# Binder design against a MarR-family regulator

The target is a DNA-binding transcriptional regulator of the MarR family, from Bradyrhizobium erythrophlei.

Target sequence: MTNLSPHQKTLMTAERQAVAQALFLALEPFVKESPTITLGNFMTFLRVASAEGKGVTEYADAAGVYKTVMTRHLLDLGDRDRHGEDGLGFIQQVRDRKDMRINRAWITHKGASFLDSAYKALSLLLRA

Starting minibinder sequence: SIEEEKEEVASMKRSARRRHRGRMRKGRRLLRRAERNGGDEEAIADAKELIEEINERFASTMNILDNLAEEIAEEEAAQ

All structures and binding effects described here are predicted by computation, not measured in a laboratory.

## The two binder helices

Is S15Y good or bad for binding? Neither, the prediction says. Ser15, in the binder's first helix, has no lasting contact with the target, and the much larger tyrosine finds none either. The starting design remains the running best.

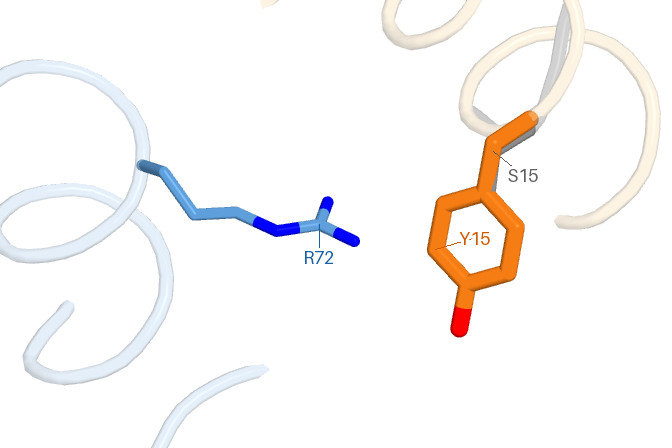
S15Y near the target's Arg72, with the old side chain in gray, the new one in orange and target residues in blue. Throughout, dashed lines are the polar contacts of just the one model drawn; only those that persist from model to model count as bonds in the text.

Could L68D boost the binder's affinity for the target? No, it is predicted to reduce binding sharply. Leu68, in the binder's second helix, nestles against the target's helical residues Lys67, Thr68 and Thr71. Aspartate keeps only Thr71, with which it forms a hydrogen bond. That bond probably cannot repay the loss of nonpolar contact and the cost of drawing a charge out of water.

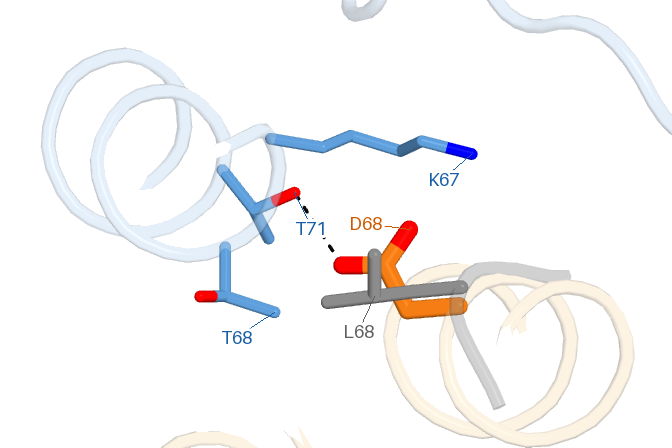
L68D beside the target's Lys67, Thr68 and Thr71.

Does E70Q compromise recognition of the target? No, predicted recognition is essentially unaffected. The binder's Glu70, in the second helix, only grazes the target's Arg101, so a neutral glutamine that loses this contact gives up little. Elsewhere, the binder's Arg57 settles against the target's Asp81. The running best is unchanged.

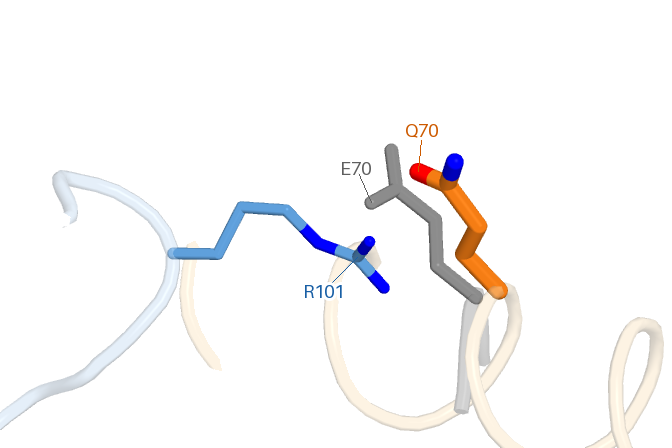
E70Q with the target's Arg101.

What's the likely effect of I54V, R57E and L68A together? A large loss in predicted binding. All three lie in the binder's second helix, where Ile54 has no stable target contact, Arg57 brushes the target's Asp79, Arg80 and Asp86, and Leu68 covers the Lys67, Thr68 and Thr71 patch. The variant cannot be placed reliably on the target, so its contacts are unknown. Shrinking the leucine and putting an acid near two aspartates are both plausible causes.

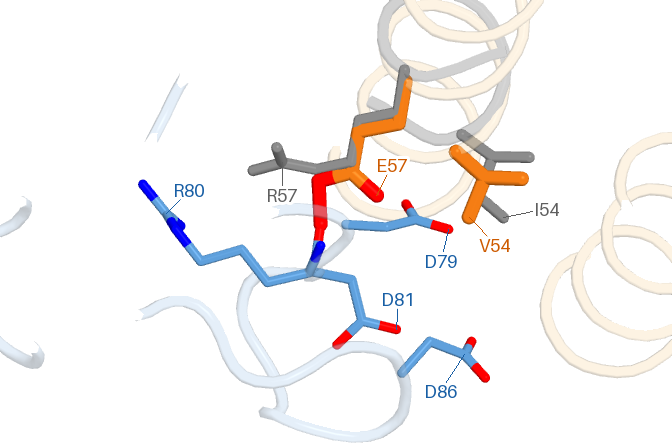
R57E and I54V with the target's Asp79, Arg80, Asp81 and Asp86.

## The target's Arg82 loop and Lys67 helix

Good or bad for binding: D46N? Neither, in the model. The binder's Asp46, in the second helix, makes no persistent contact, while asparagine gains a backbone hydrogen bond with the target's loop residue Arg82. A bond that water could equally supply may add little, and the mutation is not kept.

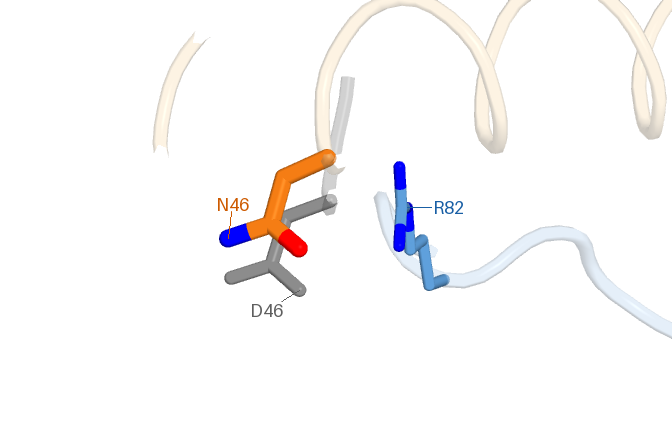
D46N next to the target's Arg82.

Could E53S with E71N strengthen the binder's hold? No, predicted binding falls steeply. In the second helix, Glu53 skims the target's Arg80, Asp81 and Arg82, and serine loses that touch. The binder's Glu71 forms a salt bridge with the target's Lys67, whereas asparagine merely rests against it.

The whole binder also shifts. Its Ser60 gains a hydrogen bond to the target's Asn103, but its Glu8 leaves the target's Thr68, its Arg23 loses a salt bridge to Asp86, and its Asn63 loses a hydrogen bond to Arg95. The Glu71 charge pair may help set the binder's position, though neither mutation is tested alone.

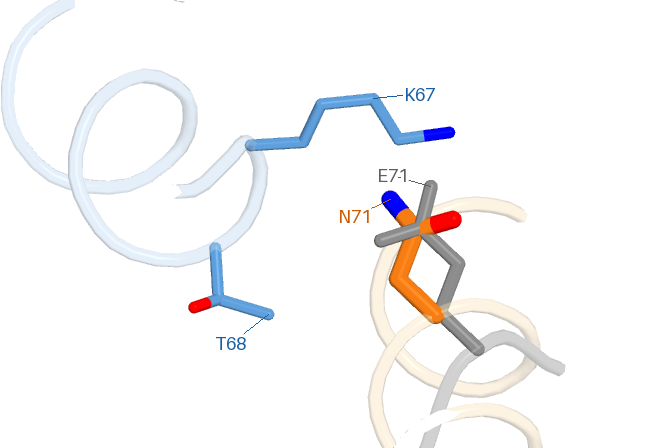
E71N with the target's Lys67 and Thr68, the old binder overlaid on the new pose.

Does L68A on its own compromise recognition? Yes, predicted recognition suffers. Where the binder's leucine spans the target's Lys67, Thr68 and Thr71, alanine scarcely reaches Thr71, and a new contact between the binder's Glu5 and the target's Tyr66 does not compensate. With both aspartate and alanine falling short, nonpolar bulk seems to matter here. The loss is milder than in the triple variant, suggesting that I54V, R57E or both add harm there.

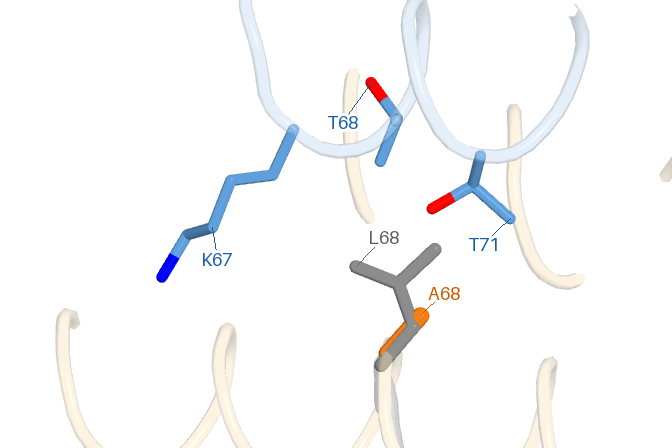
L68A facing the target's Lys67, Thr68 and Thr71.

## The target's strands and the loop around Arg80

What's the likely effect of D46E plus I64Y? A heavy loss in binding is predicted. The binder's Asp46 has no regular partner, but Ile64, further along the second helix, fits against Gln93 and Asn103 on the target's strands. No dependable bound arrangement emerges for the variant. Since position 46 tolerates asparagine, the likelier cause is a tyrosine too large for the isoleucine's space, though this is only an inference.

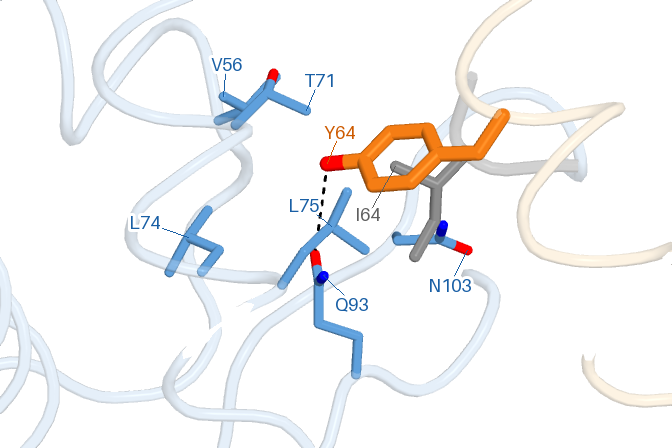
I64Y among the target's Val56, Thr71, Leu74, Leu75, Gln93 and Asn103.

Are E5L, R57L and T61V, made together, good or bad for binding? Bad, by prediction. In the binder's first helix, Leu5 lies against the target's Thr68 just as glutamate does. In the second, Leu57 sits on the target's Arg80 and Asp81, and Val61 on its Leu75, where the original side chains make only glancing contact.

The binder also gains a hydrogen bond from Glu8 to the target's Thr68 and a salt bridge from Arg23 to its Asp81. However, the binder's Leu68 and Glu75 both lose the target's Lys67. Those losses may outweigh the gains, but no single mutation can be blamed.

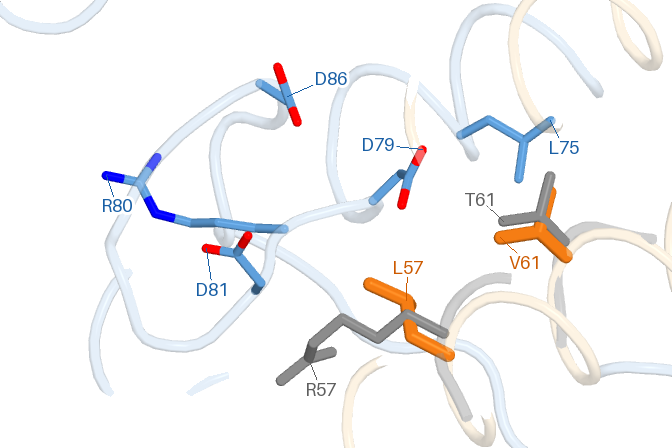
R57L and T61V with the target's Leu75, Asp79, Arg80, Asp81 and Asp86.

Could R57K boost affinity? Yes, it is predicted to do so. The binder's arginine hovers at the edge of the target's Asp79, Arg80 and Asp86, while lysine lies properly against Asp79 and Arg80. Its charge comes close to the like charge of Arg80, but the slimmer side chain may fit better while staying positive beside an acid-rich loop. This variant becomes the running best.

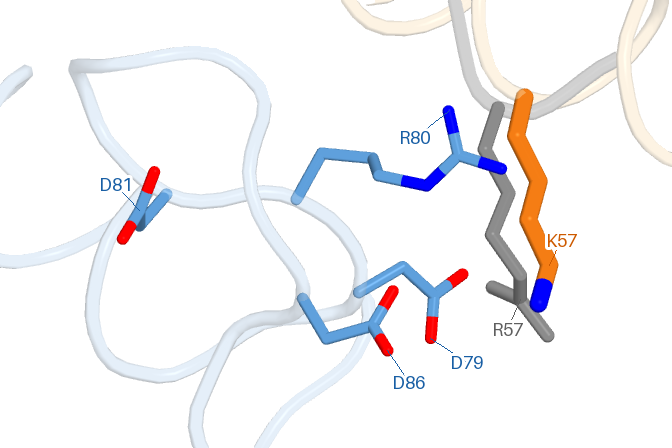
R57K beside the target's Asp79, Arg80, Asp81 and Asp86.

## Around the target's Arg101 and His83

Does N67S with E75D compromise recognition? No, predicted recognition improves. Both lie in the binder's second helix. Asn67 leans on the target's Arg101 and hydrogen-bonds to its backbone; serine keeps that bond and trades the leaning contact for a hydrogen bond to the target's Asn103. The binder's Glu75 has only faint contact with the target's Lys67 in the running best, and aspartate restores the salt bridge seen at the start. Either change could account for the gain, and both join R57K in the new running best.

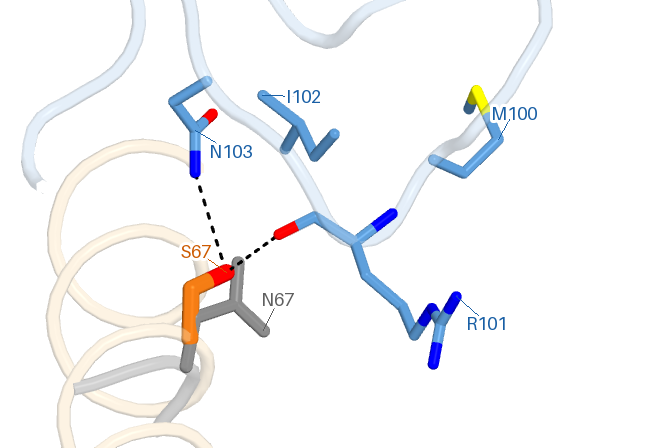
N67S with the target's Met100, Arg101, Ile102 and Asn103.

What's the likely effect of S67D? A severe loss in modelled binding. The binder's serine forms hydrogen bonds with the target's Arg101 backbone and Asn103. Aspartate gives these up for a salt bridge to the target's Arg95, and the binder's Asn63 stops resting on that arginine. The binder's Glu8 gains contact with the target's Arg72, without rescuing the variant. A charge at position 67 probably disturbs a local fit worth more than the new salt bridge.

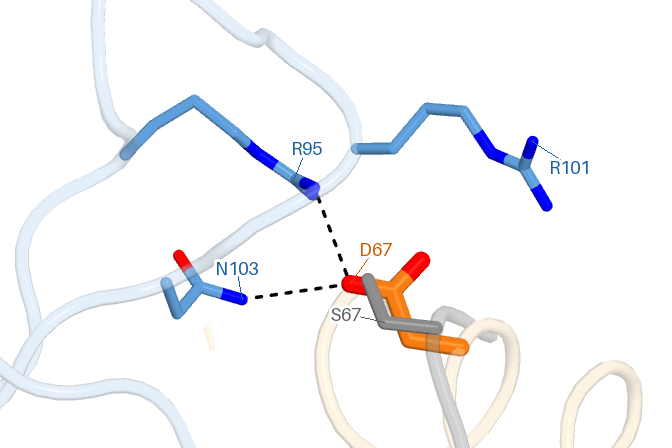
S67D among the target's Arg95, Arg101 and Asn103.

Good or bad for binding: S15Y with F58Y? Bad, according to the model. In the running best, the binder's Ser15 now touches the target's His83, a contact that tyrosine loses. Position 58, in the second helix, stays clear of the target with either ring.

The first helix rearranges its contacts. The binder's Met12 leaves the target's Arg82, and its Arg19 lifts off Gly84 and Glu85. In exchange, the binder's Arg19 pairs with the target's Asp86, Arg23 with Asp81, and Glu8 meets Thr68. S15Y, harmless earlier, may matter now that serine has a partner, although F58Y could also contribute.

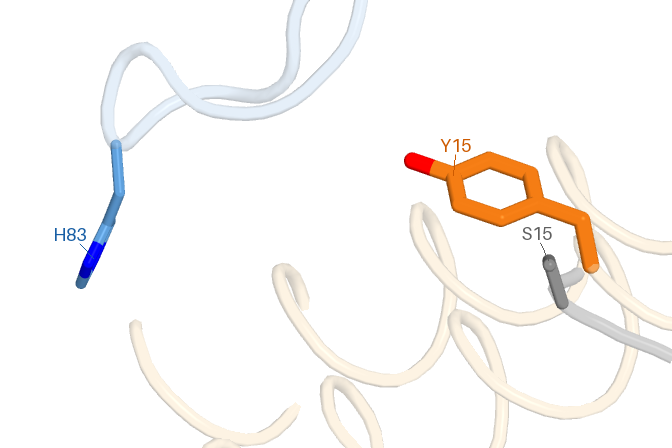
S15Y near the target's His83.

Could E7A, R19K and S67Y together raise affinity? Yes, they are expected to boost binding. In the binder's first helix, position 7 stays away from the target, and Lys19 reproduces arginine's contact with the target's Gly84 and Glu85, including the salt bridge to Glu85.

The visible change is at the binder's position 67. Tyrosine gives up serine's hydrogen bonds and spreads across the target's Val56, Arg101 and Ile102, while the binder's Asn63 gains a hydrogen bond to the target's Met100 backbone. Covering this partly nonpolar surface is a plausible source of the gain, though the tyrosine is not tested alone. All three mutations enter the running best.

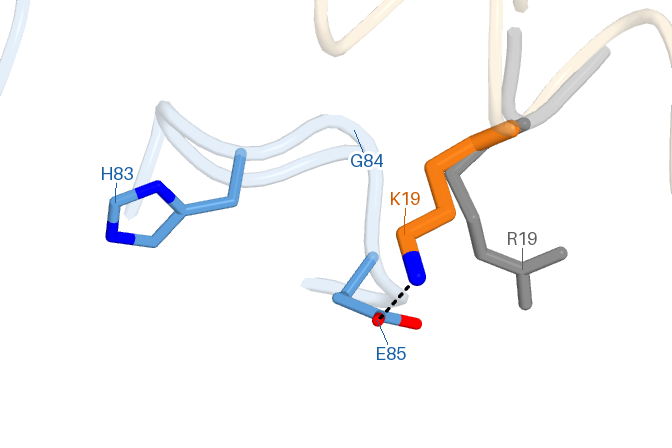
R19K with the target's His83, Gly84 and Glu85.

## The target's Asp86 and Thr68

Does R23N compromise recognition? Yes, predicted recognition is badly compromised. Arg23, in the binder's first helix, lies along the target's Arg80 despite their like charges, hydrogen-bonds to the Gly84 backbone and forms a salt bridge with Asp86. Asparagine keeps only a trace of contact with Arg80. It apparently lacks both the reach and the charge to hold this loop.

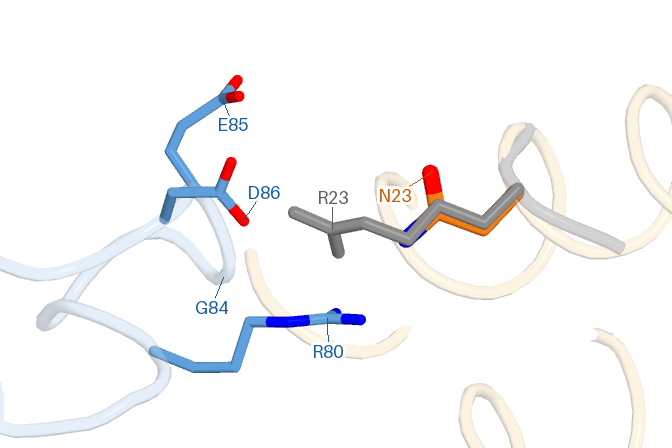
R23N with the target's Arg80, Gly84, Glu85 and Asp86.

What's the likely effect of V9R? No real change in computed binding. Neither valine nor arginine at this position in the binder's first helix engages the target consistently, so the added length and charge find no partner. The running best stands.

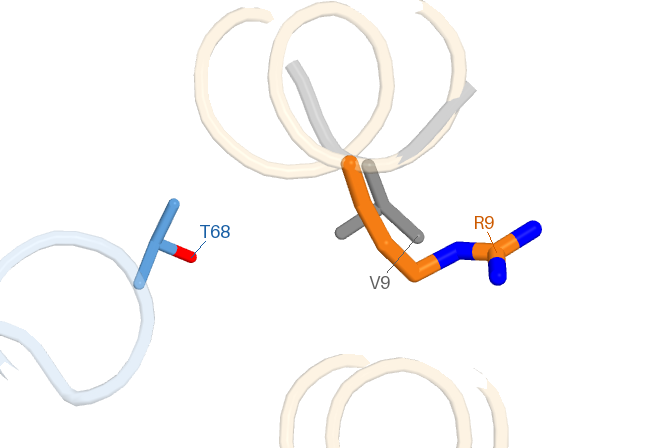
V9R near the target's Thr68.

Is the combination of E5Y, T61Q and E71Q good or bad for binding? Very bad, by prediction. In the running best, the binder's Glu5 touches and hydrogen-bonds to the target's Thr68, its Thr61 just brushes Arg80, and its Glu71 lies against Lys67 in a salt bridge. The variant has no trustworthy bound structure, so the contacts cannot settle the cause. This is another steep loss in which Glu71 is made neutral, again alongside other mutations.

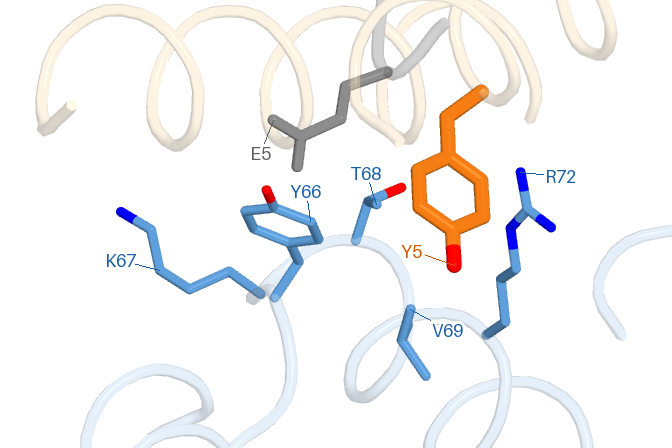
E5Y with the target's Tyr66, Lys67, Thr68, Val69 and Arg72.

## The whole interface

The best design overall carries E7A, R19K, R57K, N67Y (by way of serine) and E75D. It is predicted to bind far better than the starting design, and its interface is modelled with confidence.

Final sequence: SIEEEKAEVASMKRSARRKHRGRMRKGRRLLRRAERNGGDEEAIADAKELIEEINEKFASTMNILDYLAEEIAEDEAAQ

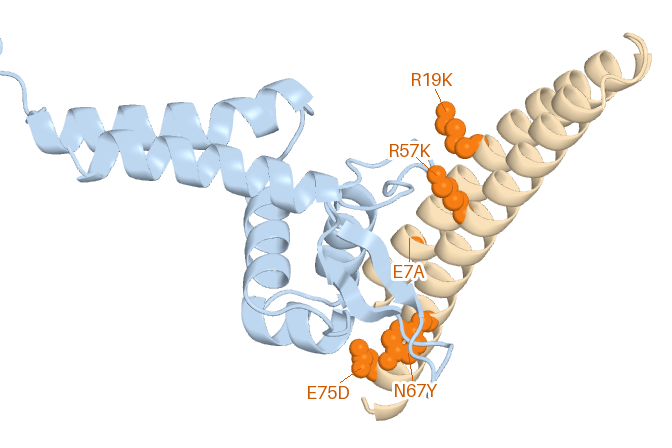
The final complex, with the target in pale blue, the binder in pale orange and side chains that differ from the start as orange spheres.

On the target's Lys67 helix, the predictions favor a bulky nonpolar side chain at binder position 68, where leucine beats both alanine and aspartate. They also favor acids at binder positions 71 and 75 to pair with the target's Lys67, though this evidence comes from combined mutations. The binder's Glu5 complements the target's Thr68, while its Glu8 and Met12 meet Arg72.

On the target's loop from Asp79 to Asp86, the predictions favor long, positive binder side chains: arginine at 23 to reach Asp86, lysine or arginine at 19 for Glu85, and lysine over arginine at 57. A small serine at binder position 15 appears to suit the target's His83.

Around the target's strands and Arg101 loop, the favored design keeps isoleucine at binder position 64, asparagine at 63 for hydrogen bonds, and an uncharged residue at 67, with tyrosine covering the target's Val56, Arg101 and Ile102. The binder's Glu70 also pairs with that arginine.

The predictions argue against aspartate at binder positions 67 and 68, against shortening Leu68 or Arg23 and, more tentatively, against enlarging Ile64 or neutralizing Glu71. A new hydrogen bond or salt bridge is a poor trade here when it displaces side chains that already fit well.